The target is a YgiT-type zinc finger protein from Enterococcus, with the sequence: MKCNVCKTKMKDATTEIEVLVKGRKVKALNVPAYNCPNCDEIRMDELIEKLVQTYAKGSKEATFDFAEVKPRGVGITLGKK

The starting binder is an antibody Fv, numbered sequentially along each chain: VH: QVQLKQSDAELVKPGASVKISCKASGYDFTEYFIHWVKQKPEQGLDWIGYIDPEEGSTKYNEKFKDKVTLTADKSSSTASMHLNSLTSEDSAVYFCKRKDFPVRYWGQGTTLTVSS VL: DILMTQSHKFMSTSVGDRVSITCKASQDIGSYLAWYQQKPGRSPKVLIYSARLSQTGVPDRFTGSGSGTDFTLTISNVQSEDLTDYFCQQGKSFPFTFGVGTKLELK

This is the structural model for those sequences.
């Protein structure tokens, strides 16, 4: 994947993102992303963005680790572990 | 910890040249580009350009292309900016910086004073 | 070059207040905007990137909004350490360009 700004090849990375769910802030950790080593661009796949929103809506905790939910595919019960 | 440590302040005469260095530590120097920024009091910030420390490729803001040369030395993990033919308009604080997710790193700045 | 305009060079506020600092781009930059804080004699510190995303370690009272050409940094519950300079930067196209800054000072 190439950066939209500088066309440099982007690196695989993880990021943190906050989602607002009915006035409640939920933070997703270890979200898969692409990071430009040159400019400020960070991108996520559209599917990953949708999954973060879905998991945040199902989370009862203020923070969840995307990597633990995503590898299992077990849905909305987050923060177990 | 990631750190960008810049060389000390310089006081130089018009017409001289100067080298400002930026030593990186705490990460693989070749993984991220180094950008340079000029800051004059009351006039804000100007982006100078960048260097890819792995390949040595550069990009310059057109307004600095005849003033500035950017280099990188992998063996010392140091990026350098050479300014030539100095005038009082070159008096400023110069920063190196590195982009990272989610934290961006800036050097502490190097003050250059060009005075007779 | 994309011109970044901060319409207020100075803004007065009190501790505990809510203040909004604006930045306008001369052309559409999408969400390619960062907000910086800079204290005297220090290097700039990024607060917000991609117009709305908080940098790690930045207090929740700092929020960014906007897209396209009109952007806002909002500081809720202003603290004494927030009384310093703020400027925007576009990262859409080279050369990257900066606003001249807004100094937030005590009323």
């Amino acid at each position: 994947m190439k950066c939209n700004v500088c066309k440099t090849k982007m690196k695989d990375a993880t990021t943190e993102i906050e989602v607002l769910v009915k006035g409640r802030k939920v933070k997703a950790l270890n979200v898969p992303a692409y990071n430009c080593p040159n400019c400020d661009e960070i991108r996520m796949d559209e599917l990953i963005e949708k999954l973060v929103q879905t998991y945040a809506k199902g989370s009862k905790e203020a923070t969840f680790d995307f990597a633990e939910v995503k590898p299992r595919g077990v849905g909305i019960t987050l923060g177990k572990k | 910890q990631v750190q960008l440590k810049q060389s000390d302040a310089e006081l130089v005469k018009p017409g001289a040249s100067v080298k400002i260095s930026c030593k990186a530590s705490g990460y693989d120097f070749t993984e991220y580009f180094i950008h340079w920024v000029k800051q004059k009091p009351e006039q804000g910030l100007d982006w100078i350009g960048y260097i890819d420390p792995e390949e040595g490729s550069t990009k310059y803001n057109e307004k600095f292309k005849d003033k500035v040369t950017l280099t990188a030395d992998k063996s010392s993990s140091t990026a350098s900016m050479h300014l030539n033919s100095l005038t009082s308009e070159d008096s400023a604080v110069y920063f190196c910086k590195r982009k990272d997710f989610p934290v961006r790193y800036w050097g502490q700045g190097t003050t250059l004073t060009v005075s007779s | 070059d994309i011109l970044m305009t901060q319409s207020h060079k100075f803004m007065s506020t009190s501790v505990g207040d809510r203040v909004s600092i604006t930045c306008k781009a001369s052309q559409d930059i999408g969400s390619y905007l960062a907000w910086y804080q800079q204290k005297p004699g220090r290097s700039p510190k990024v607060l917000i990137y991609s117009a709305r995303l908080s940098q790690t370690g930045v207090p929740d009272r700092f929020t960014g909004s906007g897209s396209g050409t009109d952007f806002t940094l909002t500081i809720s519950n202003v603290q004494s350490e927030d009384l310093t300079d703020y400027f925007c930067q576009q990262g859409k196209s080279f050369p990257f360009t900066f606003g001249v800054g807004t100094k937030l000072e005590l009323k």

Every structure and every statement about binding here comes from computational prediction, and none from measurement.

The first trial combines H:F33→W with H:Y50→R (H: and L: mark the binder's heavy and light chains; target residues have no prefix). H:F33 lies against T8, P37 and N38 and shares a backbone hydrogen bond with P37, while H:Y50 rests on N38. When both substitutions are made, predicted binding goes down sharply. The variant cannot be placed reliably on the target, so its contacts are unknown, though a larger ring and a long cation may crowd N38. The starting binder remains the working design.

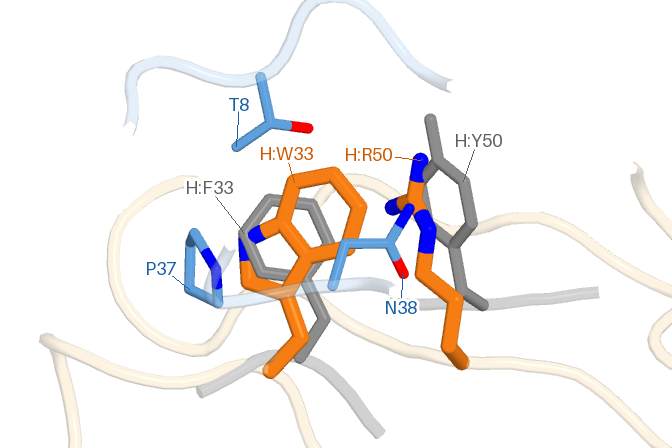
H:F33→W and H:Y50→R beside T8, P37 and N38, with old side chains in gray, new ones in orange and target residues in blue. These views use one predicted model apiece and draw its polar contacts as dashes; some don't hold up in repeat predictions, and the text doesn't count them.

The next trial pairs H:K99→Y with L:F96→W. H:K99 hydrogen-bonds to N35 and the backbone of C36 and C39 while lying along C39 and D40; L:F96 touches V5. In this binder, the pair reduces predicted binding and is discarded. No dependable structure emerges, but tyrosine is unlikely to reproduce the hydrogen bonding of a flexible lysine, whose amine can serve several acceptors at once.

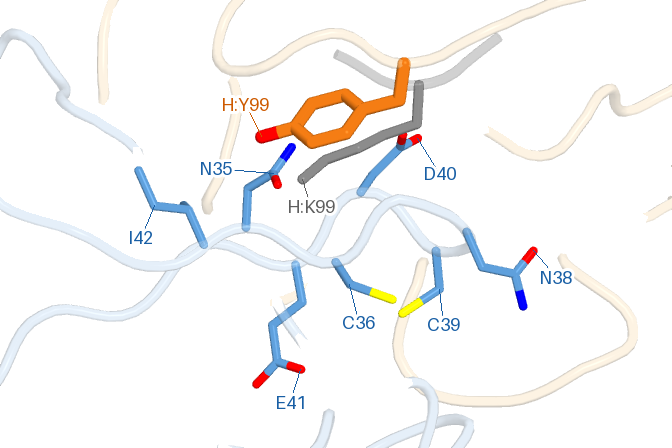
H:K99→Y with N35, C36, C39, D40 and neighbouring target residues.

L:K92→E and L:F96→L both alter the surroundings of V5, which the lysine only grazes and the phenylalanine rests against. The variant shows much poorer predicted binding, and its position is uncertain. Leucine may cover V5 less fully than the ring does, although the charge reversal could also be responsible.

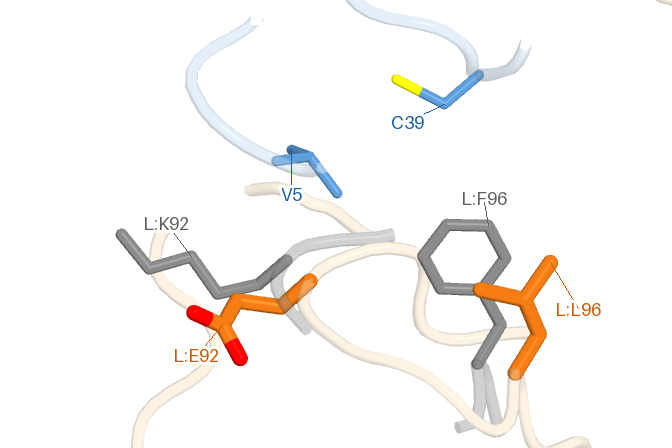
L:F96→L and L:K92→E near V5 and C39.

H:R104→D replaces the salt-bridge partner of D40, and L:F94→L replaces a ring lying on C6. With these substitutions, modelled binding suffers badly. The new contacts cannot be established, but an aspartate facing D40 would plausibly turn attraction into repulsion.

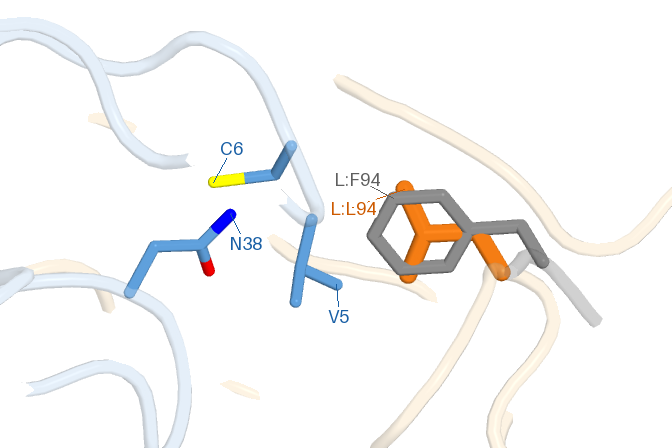
L:F94→L near V5, C6 and N38.

H:F33→H changes the ring over T8, P37 and N38, and H:F101→L changes the one on I42. The binder bearing both is predicted to perform about like the working design, which is retained. Histidine keeps the backbone bond to P37 and the contact with N38 but loses the packing against T8 and P37. Leucine reaches N35 as well as I42. A loss at one site may offset a gain at the other, or both changes may be nearly neutral.

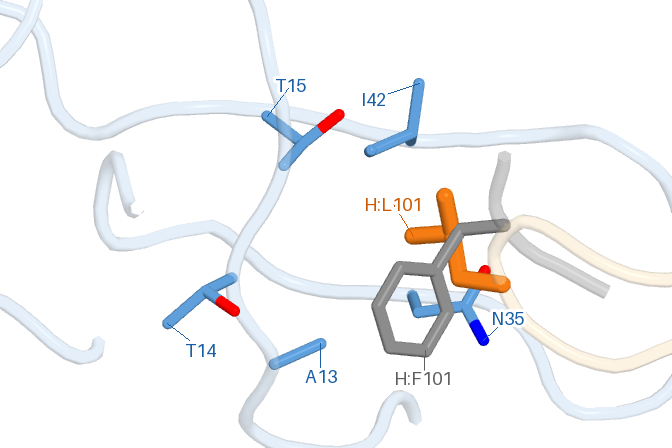
H:F101→L with A13, T14, T15, N35 and I42.

H:K97→V, at a position without lasting target contact, accompanies L:Y32→W, where tyrosine touches V5 and E41 and hydrogen-bonds to the latter. The pair yields a binder expected to grip the target less firmly than the working design. Its geometry is unresolved. Tryptophan may be unable to keep the bond to E41, and valine could affect the base of CDR-H3.

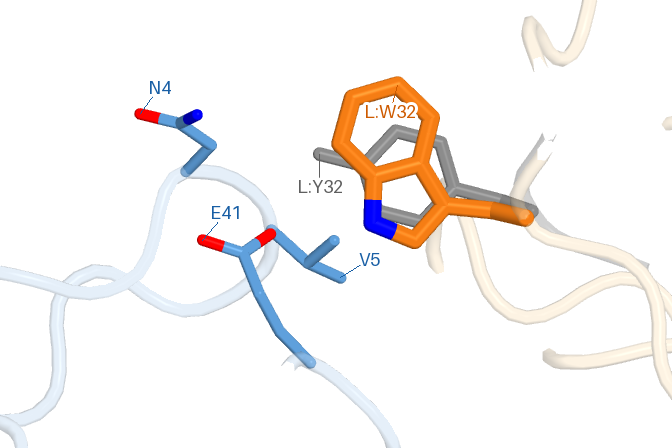
L:Y32→W, laid onto the earlier design's pose, near N4, V5 and E41.

The following trial makes H:H35→R and L:K92→D. H:H35 hydrogen-bonds to the side chain and backbone of N38, whereas L:K92 merely brushes V5. Once both are replaced, computed binding drops steeply, leaving no trustworthy arrangement to inspect. Arginine is probably too long to preserve the bonds to N38, though this is also another large loss involving an acid at L:92.

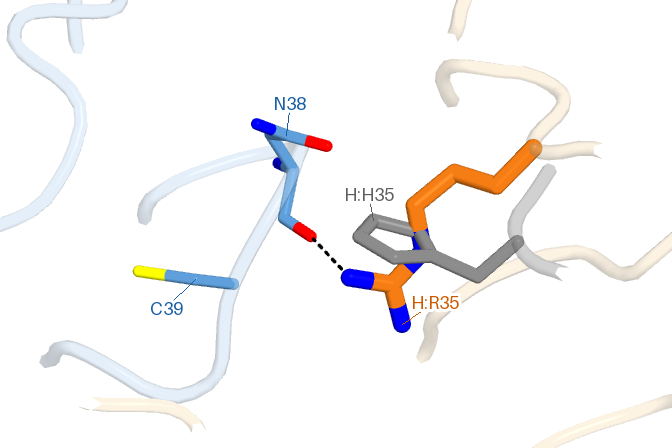
H:H35→R beside N38 and C39.

H:F33→Q is then combined with H:K99→Y, changing both the ring on T8, P37 and N38 and the lysine bonded to N35, C36 and C39. Together they greatly reduce predicted binding, and the complex is poorly defined. The loss exceeds that of the earlier H:K99→Y variant, perhaps because packing and hydrogen bonding to the same target loop are disturbed at once.

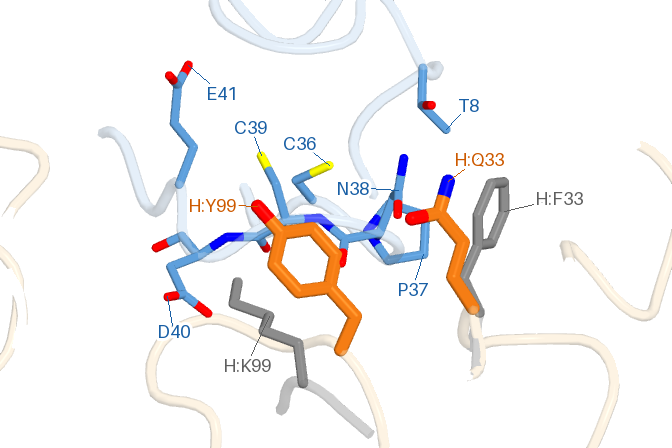
H:K99→Y and H:F33→Q, laid onto the earlier design's pose, with T8 and C36 through E41.

H:Y32→H and H:Y50→T shrink the tyrosines that rest on P37 and N38, respectively. This variant shows poorer binding in the prediction. Its contacts are uncertain, but the smaller side chains may leave this part of the loop less well covered.

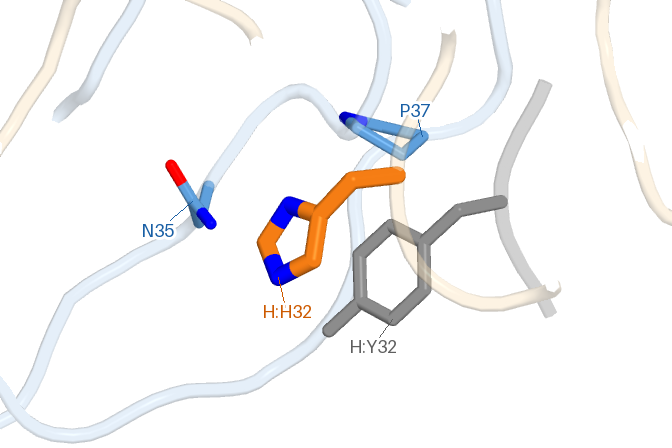
H:Y32→H near N35 and P37.

H:Y50→R returns, now with L:F94→Y; the original residues contact N38 and C6, respectively. Predicted binding suffers, and no reliable placement is found. Both variants containing H:R50 fall behind, which suggests that arginine suits the site poorly, although neither tests it alone.

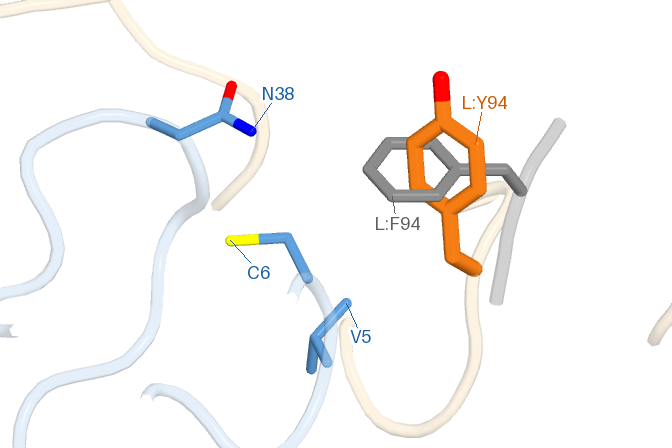
L:F94→Y, laid onto the earlier design's pose, near V5, C6 and N38.

H:Y50→F removes the hydroxyl from the ring beside N38, while L:F96→H makes the ring against V5 smaller and more polar. The binder bearing them is predicted to underperform the working design, still the starting sequence. Without a credible structure, either a role for the hydroxyl or a mismatch between histidine and the nonpolar V5 remains possible.

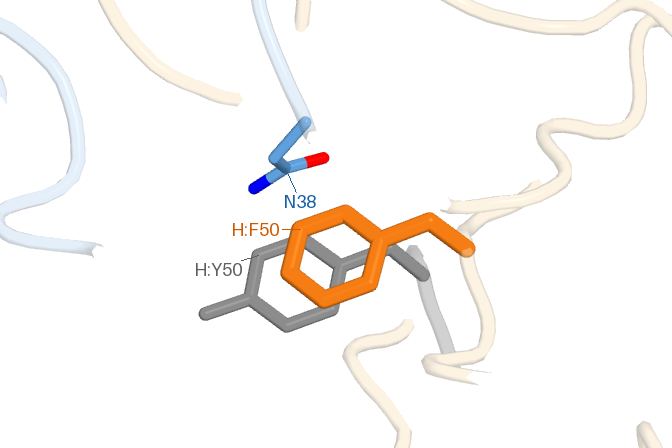
H:Y50→F beside N38.

Within CDR-H3, H:F101→T replaces the ring on I42, and H:V103→T changes a residue with no persistent target contact. The result is a binder predicted to grip the target more firmly, and it becomes the working design. H:T101 still touches I42 and now also lies against D40, with which it forms hydrogen bonds involving the backbone. H:T103 makes no steady contact. A smaller residue at H:101 may let the loop settle closer to D40, though an indirect contribution from H:T103 cannot be excluded.

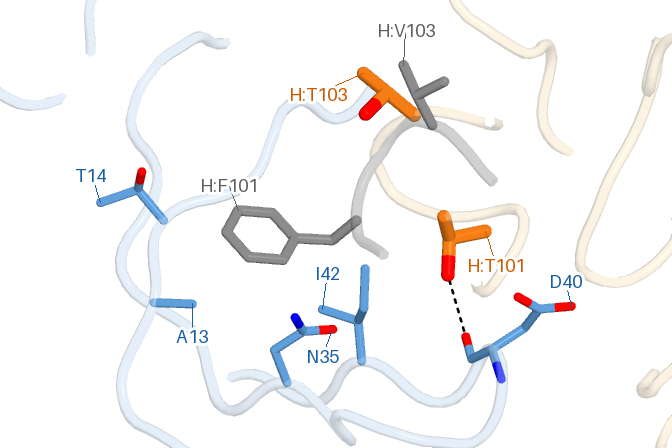
H:F101→T and H:V103→T with A13, T14, N35, D40 and I42.

On this background, H:F33→Y adds a hydroxyl to the ring over T8, P37 and N38. It comes with H:D100→K, at an aspartate whose backbone hydrogen-bonds to D40 despite their like charges. When these substitutions are made, predicted binding goes down, and neither is kept. Tyrosine preserves the phenylalanine's contacts, but H:K100 scarcely reaches D40. Losing the backbone bond may cost more than relieving the repulsion gains.

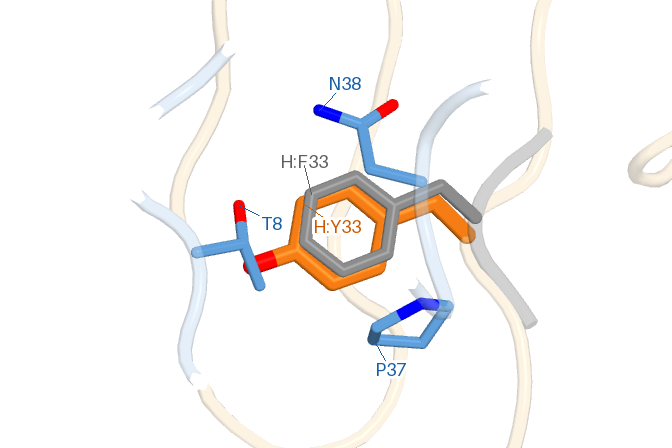
H:F33→Y against T8, P37 and N38.

H:F33→K and H:Y50→N exchange the rings that together cover T8, P37 and N38 for polar side chains. In this binder, they markedly reduce computed binding. The variant has no well-defined position on the target, but the result is consistent with this surface preferring flat rings.

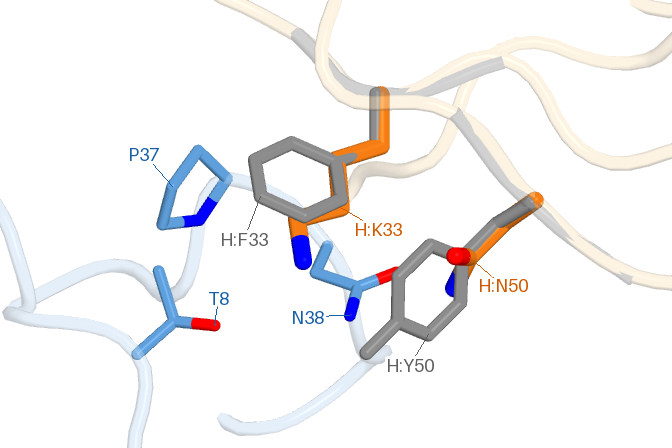
H:F33→K and H:Y50→N, laid onto the earlier design's pose, near T8, P37 and N38.

H:P102→R replaces a proline resting on I42, and L:Q55→S alters a residue that does not consistently meet the target. The variant shows better predicted binding, and both substitutions are carried forward. H:R102 lies along T15 and E16 and forms a salt bridge with E16. Elsewhere, L:Y49 now contacts I42, H:Y32 meets K11 and H:K99 bonds to the backbone of E41, while H:E31 loses its backbone hydrogen bond to K11. Engaging an acidic residue on the target's strand is a plausible source of the gain, although the wider rearrangement and L:S55 may share in it.

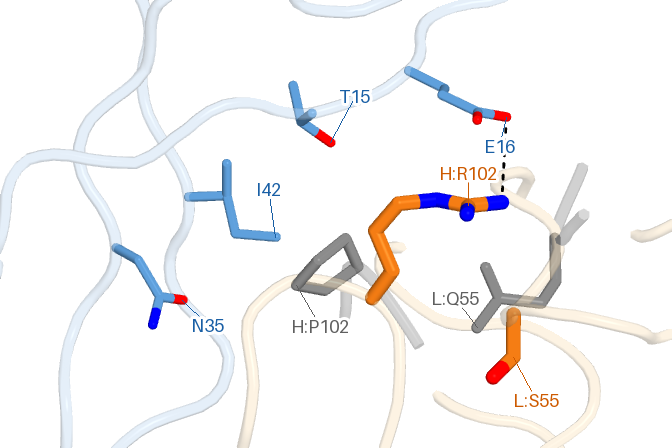
H:P102→R and L:Q55→S with T15, E16, N35 and I42.

H:D52→N neutralizes a residue without stable target contact, and H:T101→I changes a threonine that, in the current working design, rests on T15. With this pair, modelled binding improves, and the variant becomes the working design. Isoleucine spans T15, N35 and I42, H:F33 gains packing against P37, and H:N52 remains unengaged. A branched nonpolar side chain probably fills the space at H:101 more completely, though removing the charge at H:52 may also help.

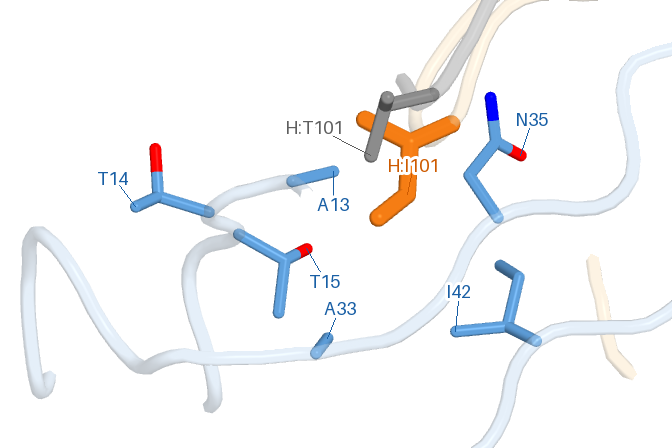
H:T101→I among T15, N35, I42 and nearby target residues.

H:E31→D shortens the acid that forms a salt bridge with K11, and H:I101→Y puts a ring where isoleucine meets T15, N35 and I42. The binder bearing both is predicted to underperform the working design by a wide margin and is set aside. Each new residue keeps its predecessor's partners, but packing is lost between H:Y32 and K11, H:R102 and T15, and L:Y49 and I42. The bulky tyrosine may push its neighbours off the target, or the shorter acid may shift the fit around K11.

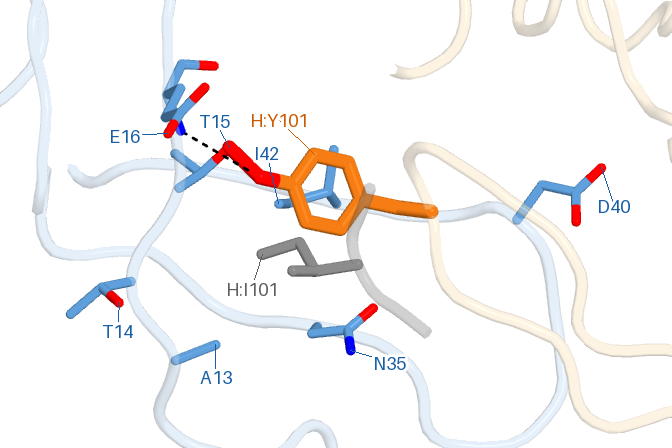
H:I101→Y with T15, E16, N35, I42 and nearby target residues.

The best design overall therefore carries H:D52→N, H:F101→I, H:P102→R, H:V103→T and L:Q55→S. It is predicted to bind far better than the starting binder, with moderate confidence in the modelled interface. Its sequence is: VH: QVQLKQSDAELVKPGASVKISCKASGYDFTEYFIHWVKQKPEQGLDWIGYINPEEGSTKYNEKFKDKVTLTADKSSSTASMHLNSLTSEDSAVYFCKRKDIRTRYWGQGTTLTVSS VL: DILMTQSHKFMSTSVGDRVSITCKASQDIGSYLAWYQQKPGRSPKVLIYSARLSSTGVPDRFTGSGSGTDFTLTISNVQSEDLTDYFCQQGKSFPFTFGVGTKLELK

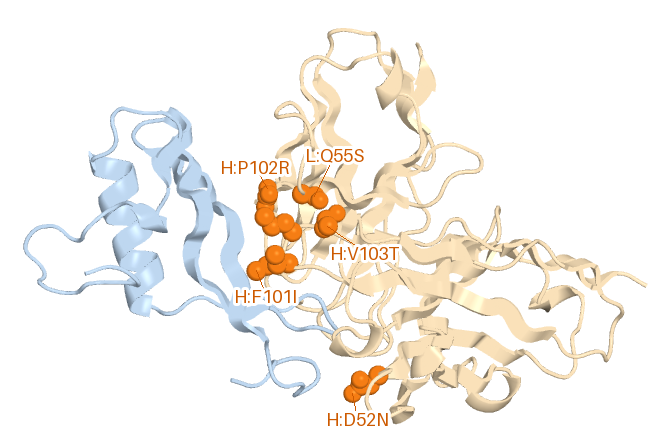
The final complex, with the target in pale blue, the binder in pale orange and side chains that differ from the start as orange spheres.

The predictions favor a binder that holds the target segment from N35 to I42 with hydrogen bonds flanked by aromatic rings. The polar contacts come from H:H35 at N38, H:K99 at N35 and the loop backbone, H:R104 at D40 and L:Y32 at E41. Around them, H:Y32, H:F33 and H:Y50 cover P37 and N38, while L:F94 and L:F96 cover V5, C6 and C39. Toward the strands, the preferred residues are a compact, branched nonpolar side chain at H:101, an arginine at H:102 within reach of E16, and the original glutamate at H:31 facing K11.

The predictions argue against a bulky ring at H:101, non-aromatic residues at H:33 or H:50, an acid at H:104 or L:92, and replacing H:H35 or H:K99. They also caution against reversing the charge of H:D100 merely because it lies near D40. Because every trial changes two residues, each of these single-position preferences remains an inference.